An aspartate perched on a loop, between strand residues with greasy side chains, is the most distinctive feature of this site. It belongs to our target, an archaeal YkgJ family cysteine cluster protein.

Here is the target: MQLSERDMKRIESLGYDRNDFSIEVDGIRVLRNVDGRCFFLKGGRCTIYENRPLGCRLYPVVYDVERKRAAVHDFCPSAEEVPVSKIKRVERTLIKHIKDIYGFIP

And here is the starting minibinder, 73 residues long: GKTFEELLREELKKRFGLSDKEAKKVAEMFLKAFPYYRGSKKSEDRMREIISYYANSMVIEKDGGTVSLWLKF

Predicted structure:
Amino acid sequence: MQLSERDMKRIESLGYDRNDFSIEVDGIRVLRNVDGRCFFLKGGRCTIYENRPLGCRLYPVVYDVERKRAAVHDFCPSAEEVPVSKIKRVERTLIKHIKDIYGFIP
Amino acid sequence: GKTFEELLREELKKRFGLSDKEAKKVAEMFLKAFPYYRGSKKSEDRMREIISYYANSMVIEKDGGTVSLWLKF
Repeated sequence: MQLSERDMKRIESLGYDRNDFSIEVDGIRVLRNVDGRCFFLKGGRCTIYENRPLGCRLYPVVYDVERKRAAVHDFCPSAEEVPVSKIKRVERTLIKHIKDIYGFIP
Repeated sequence: GKTFEELLREELKKRFGLSDKEAKKVAEMFLKAFPYYRGSKKSEDRMREIISYYANSMVIEKDGGTVSLWLKF
């Protein structure tokens, strides 16, 4: 999970050290994994749920690399129809988030 | 030494069970989005670390001989 500086500051405000929960990969801050699982996942629950990174909050909306657009990844049978208006609203947020992380759109 | 693309294709096959053709296609999609890595001069260990972290953000779907790549951010 890639982290914007806004994500970093939000998590730090909870009392975490950025070097404990993240590492820098080629100039990009990414959430650290422990045993292949998110650093904040304990007992199947996110311990910072209300302050999750923006990418975690946008799920199941993901970025379609080929079309350069937001998409809903439907791998869950209980995934309800997401209204087109909500997808467009979330897409603007996702695109801004990607720009905040990378400085460009992948 | 191995290139970034070669290491990426290895990880894609290992992690996602892709064929050689599928892994080549997904690697091309990734490098088109992140062209900086096409000529990486980083050590093999460093490139593997980078690839591992990006792979954690990948969602790959196979459908009738096609592959698609999404990224979680």

Every structure and every shift in binding that follows is computed, not measured. We compare each mutant with the template, meaning the best design so far.

## Mutant 1: L69M+K72E

We begin with two changes in the binder's second strand. The starting design cannot be placed reliably on the target, so we cannot say what L69 and K72 touch. Following L69M+K72E, predicted affinity decreases. The mutant has no trustworthy placement either, leaving no contacts to explain the drop.

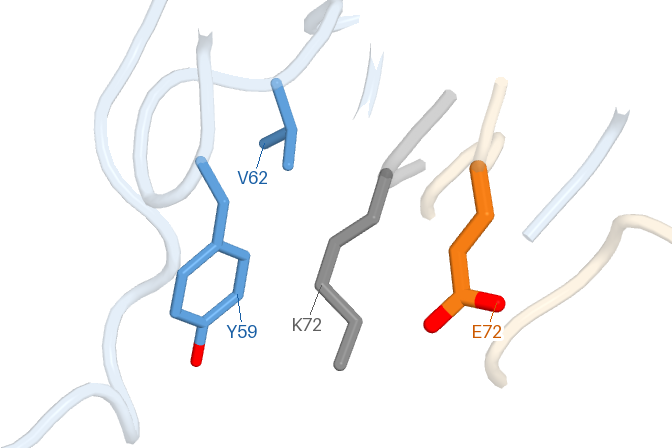
K72E is shown near target Y59 and V62, with the old side chain gray, the new one orange and target residues blue. Here and below, any dashes link polar atoms that lie close in one sampled model; the text follows the consensus of the predictions, so the two can differ.

## Mutant 2: F34R+Y53M

Next we replace two binder aromatics, F34 in a loop and Y53 in the third helix, neither with known contacts. F34R+Y53M, placed in the template, shifts modelled binding unfavorably. How this mutant sits is also uncertain, and we keep the starting design.

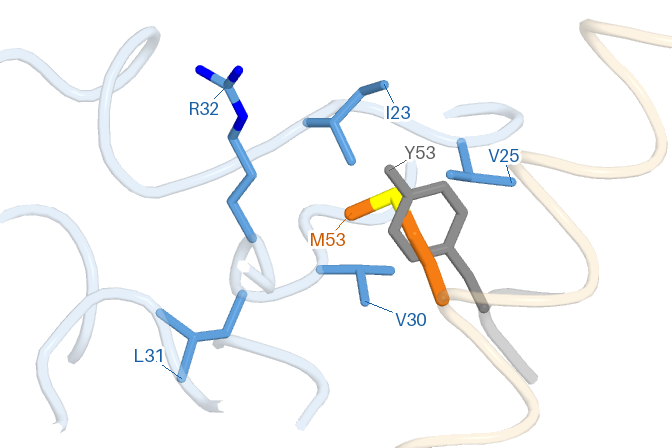
Y53M appears with target I23, V25, V30, L31 and R32.

## Mutant 3: Y53M

Now take the helix change alone, with the tyrosine's partners still unknown. Following Y53M, the target is expected to be bound far better than by the template. The complex becomes well defined, with M53 lying against target V25, I28 and V30. Flexible, nonpolar methionine probably fits this patch where a rigid tyrosine cannot. The comparison also identifies F34R as harmful alongside M53. We carry Y53M forward.

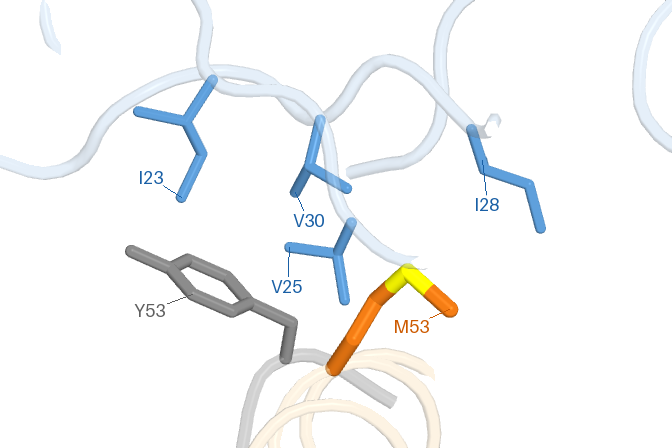
Y53M is drawn beside target I23, V25, I28 and V30.

## Mutant 4: L69D+W70Y

In the binder's second strand, L69 touches target V65 and pairs with its backbone, while W70 rests on target V62, Y63, D64 and H73. With L69D+W70Y, computed affinity falls steeply, and the binder loses its defined placement. A charge beside valine and a smaller aromatic ring could both hurt, but we cannot divide the blame.

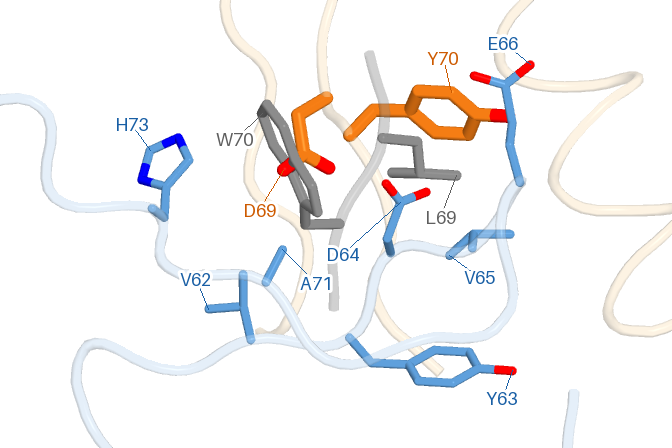
L69D+W70Y is laid onto the template's pose, by target V62, Y63, D64, V65 and H73.

## Mutant 5: E61G

E61, in the binder's first strand, leans on target H73. Putting E61G into the template shifts predicted binding very unfavorably. Glycine keeps no lasting contact, although binder K72 and F73 now reach target V62 and Y63, respectively. Besides giving up the histidine, glycine may loosen the strand, since it leaves a backbone so flexible.

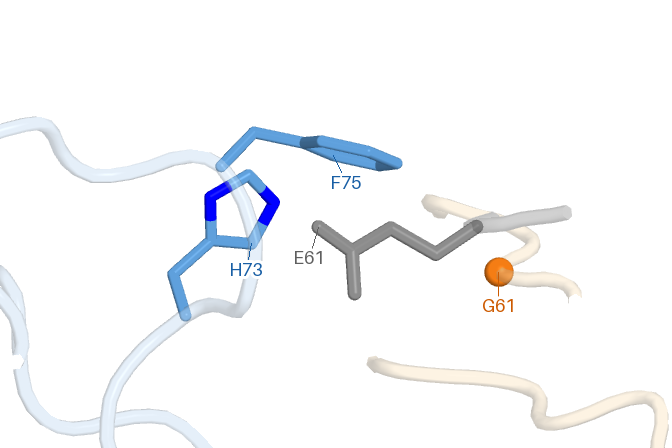
E61G is shown with target H73 and F75.

## Mutant 6: E49L

On the binder's third helix, E49 touches target V25. Following E49L, the target is predicted to be bound about as well as by the template. Leucine finds no steady partner, and the binder moves, parting its Y36 from target F104 and its W70 from target D64 and H73. The contacts do not explain why this costs so little. We keep E49.

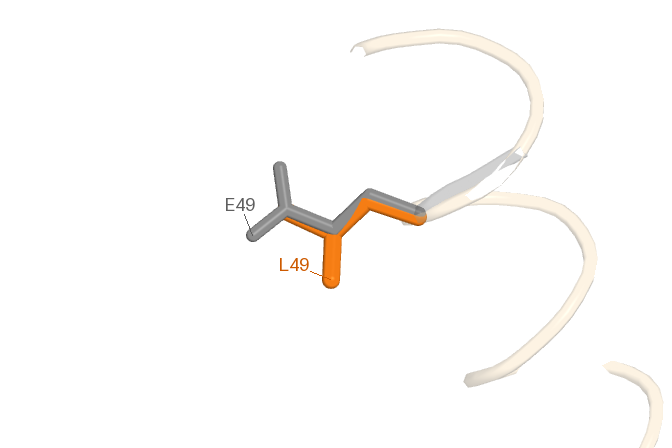
E49L is seen with the old binder laid onto the new pose and no target residue close enough to draw.

## Mutant 7: A33L+Y37I

Binder A33, in the second helix, meets target P106, and binder Y37, in a loop, hydrogen-bonds to target D26, our opening aspartate. After A33L+Y37I, modelled affinity decreases sharply, and no dependable complex emerges. Isoleucine's side chain cannot make that hydrogen bond, and leucine may crowd the proline, though neither change is tested alone.

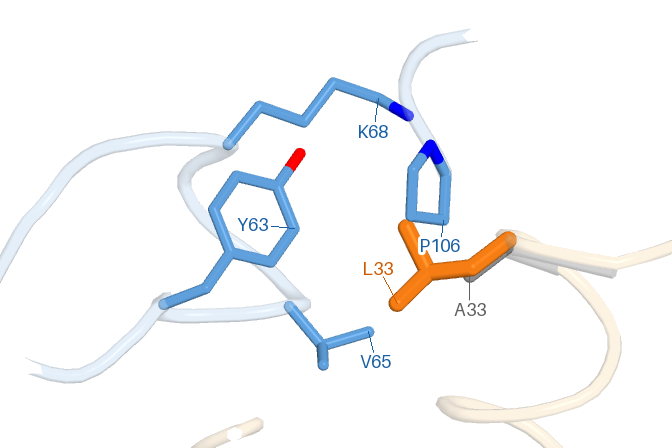
A33L is overlaid on the template's pose, near target Y63, V65, K68 and P106.

## Mutant 8: V59N

Back in the binder's first strand, V59 sits against target H73. In the template, V59N moves computed binding in the unfavorable direction. Yet asparagine keeps that contact and adds a hydrogen bond to the histidine. The bond may not repay the cost of stripping water from an amide, and asparagine generally suits strands less well than valine.

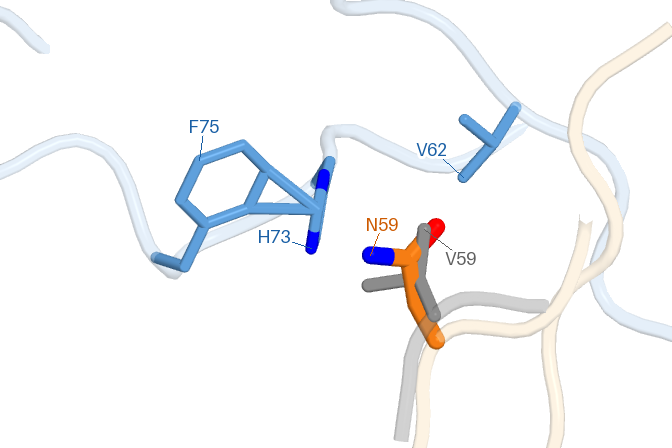
V59N appears beside target V62, H73 and F75.

## Mutant 9: V59I

The same valine, neighbor to target H73, now becomes isoleucine. Following V59I, we expect the target to be bound about as well as by the template. I59 still touches the histidine. Both side chains are nonpolar and branch near the backbone, which plausibly accounts for their edge over asparagine. The template keeps valine.

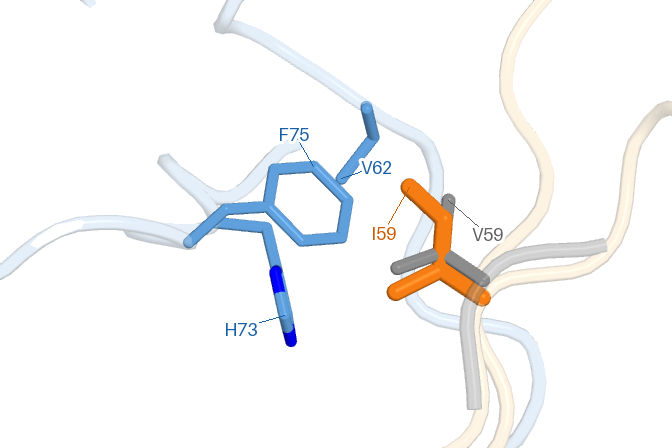
V59I is drawn with target V62, H73 and F75.

## Mutant 10: M53I

We return to binder M53, which spans target V25, I28 and V30. Predicted affinity following M53I decreases relative to the template. Isoleucine reaches only V25, although binder Y54 picks up target I28 and binder F73 gains contacts with target Y63 and H97. Taken with the tyrosine result, this suggests the patch suits a long, slender side chain.

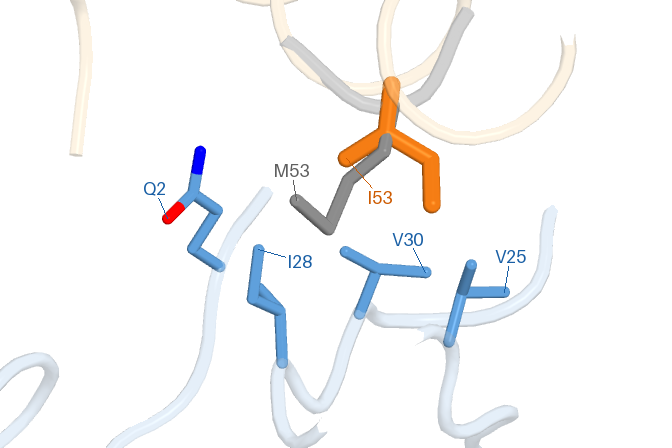
M53I is shown among target Q2, V25, I28 and V30.

## Mutant 11: L69K

Binder L69 holds target V65 through both packing and a backbone hydrogen bond. L69K, introduced into the template, shifts modelled binding unfavorably. Lysine only grazes target M1 and V62, and the binder repositions, its W70 trading target V62 and D64 for M1, Q2 and a backbone bond to Y63. A charged residue seems a poor partner for that valine.

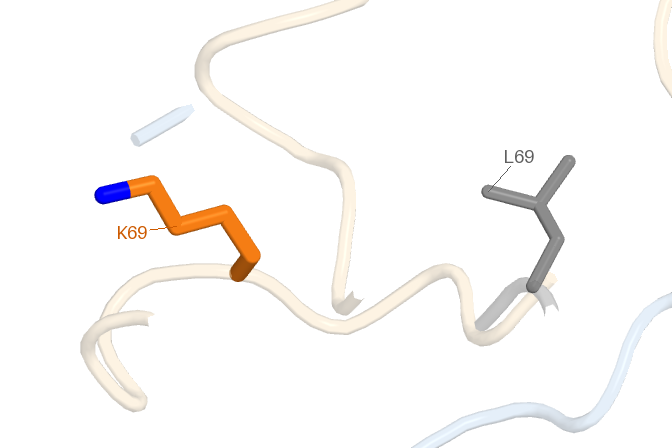
L69K is viewed with the old binder superposed on the new pose, with no target residue near enough to show.

## Mutant 12: K25E

Here we reverse a charge on the binder's second helix, where K25 has no persistent contact with the target. Following K25E, the target is computed to be bound about as well as before. Glutamate has no regular partner either, so the position probably lies outside the interface. The template stays as it is.

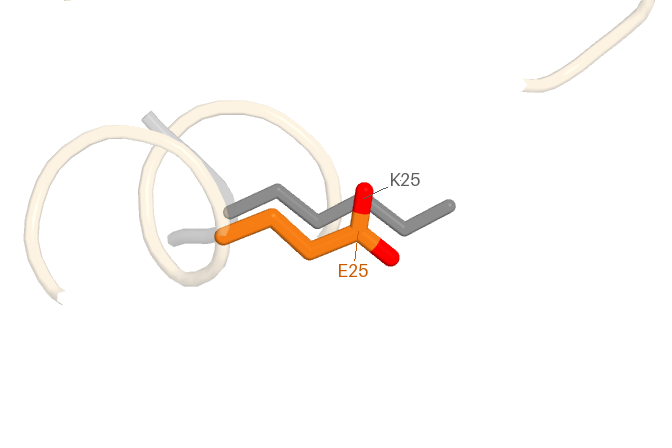
K25E is shown without target residues, none being nearby.

## Mutant 13: L71V

In the binder's second strand, L71 pairs backbones with target Y63 and touches target V65. With L71V, predicted affinity drops below the template's. Both contacts survive, but binder S57 loses its hydrogen bond to target Q2 and binder F73 leaves target I101, while K72 and F73 gain other partners. Perhaps the shorter side chain fills the space less snugly.

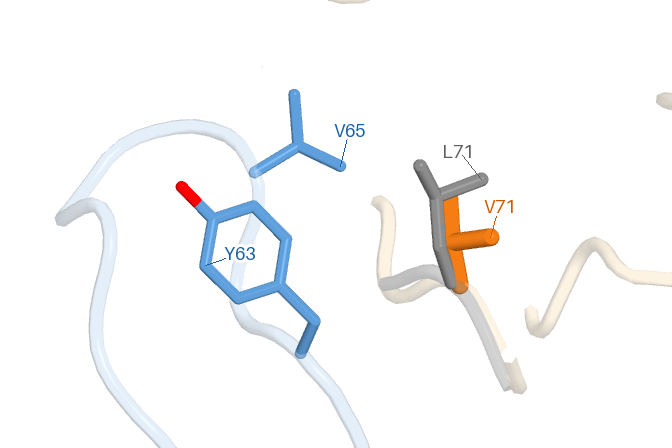
L71V appears next to target Y63 and V65.

## Mutant 14: Y36K

Y36, in a binder loop, lies against target F104. Placed in the template, Y36K shifts computed binding favorably. Lysine exchanges the aromatic contact for a salt bridge to target D26, and its positive charge likely holds this loop more usefully than the ring does. Y36K joins Y53M in the template.

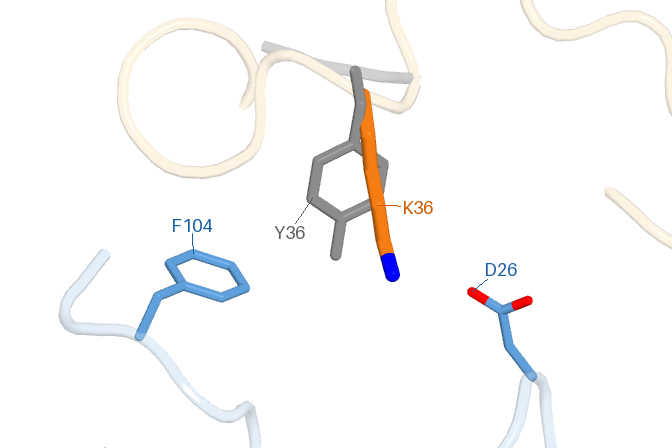
Y36K is drawn with target D26 and F104.

## Mutant 15: L69H

We revisit binder L69, still paired with target V65. Following L69H, the target is predicted to be bound worse than by the new template. The binder shifts, histidine merely brushes target Y59, V62 and H73, and the backbone bond to target Y63 passes from binder L71 to W70. As with lysine, a more polar residue appears to upset the strand alignment.

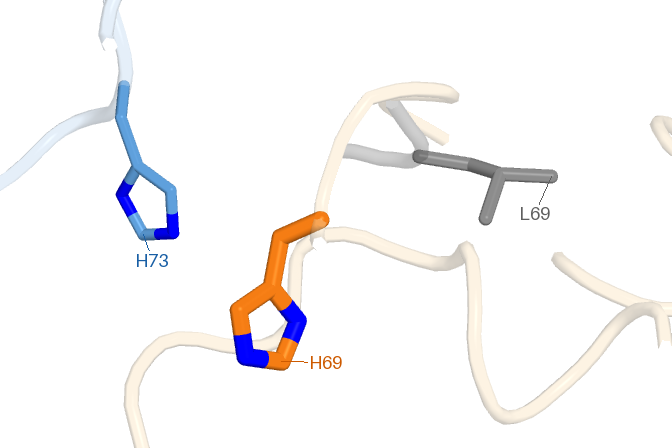
L69H is shown near target H73, with the old binder laid onto the new pose.

## Mutant 16: V67M+F73V

Binder V67, in the second strand, just skims target E66, while the terminal F73 contacts target Q2, H97, I98, I101 and Y102. Following V67M+F73V, modelled affinity increases. M67 still only skims E66. V73 keeps I98 and I101, and its backbone hydrogen-bonds to H97. Binder W70 gains target A71, and binder K72 gains target Y59 and V62. A smaller end residue may let the strand settle closer, but neither change can take the credit alone. Both enter the template.

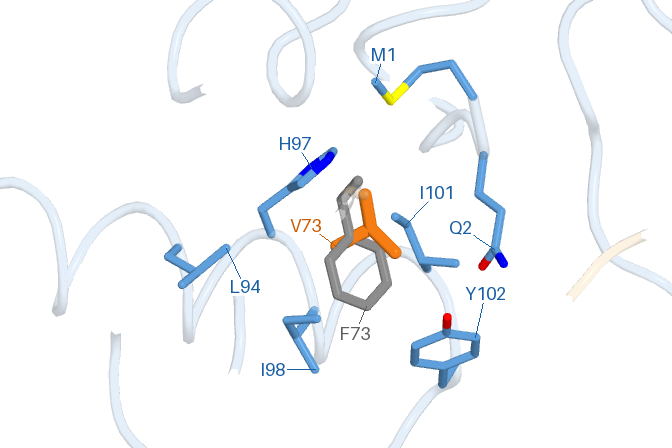
F73V appears among target Q2, H97, I98, I101 and Y102.

## Mutant 17: A33V+K36E

Binder A33 touches target P106, and binder K36 forms its salt bridge with target D26. A33V+K36E, placed in the template, shifts predicted binding very unfavorably. V33 keeps the proline and adds target V65, whereas E36 has no stable partner. Losing the bridge and bringing like charges together is a likely cause, though extra bulk at position 33 may contribute.

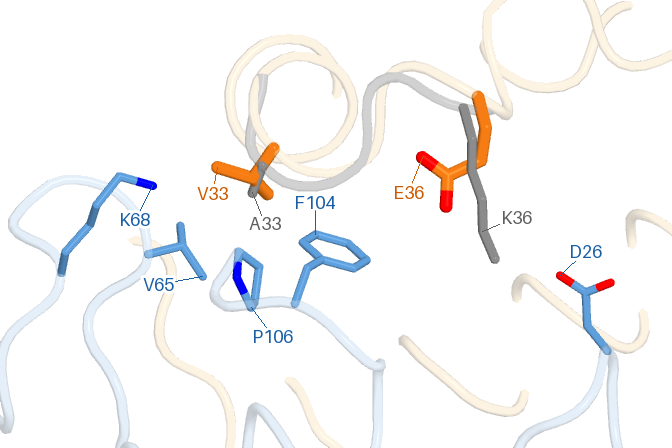
A33V+K36E is shown with target D26, V65, K68, F104 and P106.

## What this target wants

The best design of the series carries Y36K+Y53M+V67M+F73V. Its interface is confidently modelled, and it is predicted to bind far better than the start.

Here is its sequence: GKTFEELLREELKKRFGLSDKEAKKVAEMFLKAFPKYRGSKKSEDRMREIISMYANSMVIEKDGGTMSLWLKV

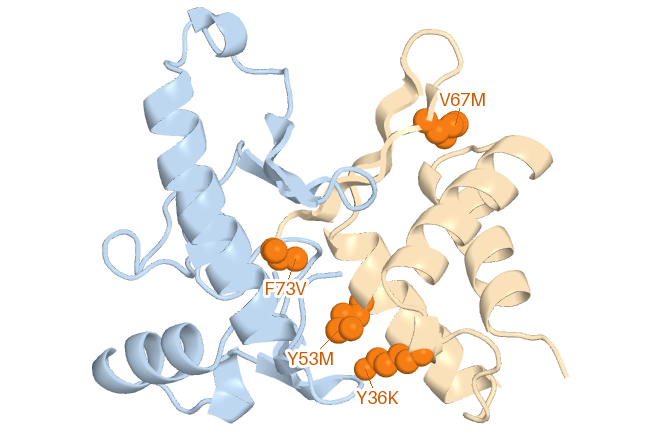
The whole final complex has the target in pale blue, the binder in pale orange and side chains that differ from the start as orange spheres.

The predictions favor surrounding target D26 with positive charges and hydrogen-bond donors, here binder K36, K42 and Y37. Next door, target V25, I28 and V30 suit methionine at binder position 53 better than tyrosine or isoleucine. Binder F34 lies on target Y102, F104 and P106 and is preferred to arginine. Alanine is the cautious choice at 33, although larger residues are tried there only in double mutants.

Along target V62 to V65, the predictions favor a paired binder strand, with leucines at 69 and 71 flanking the broad ring of W70. Methionine at 67 and valine at 73 are favored as a pair. Facing target H73, binder position 59 does equally well with valine or isoleucine.

For predicted affinity, avoid charged or polar residues at binder position 69, a shorter side chain at 71, asparagine at 59, glycine at 61 and, probably, an acid at 36.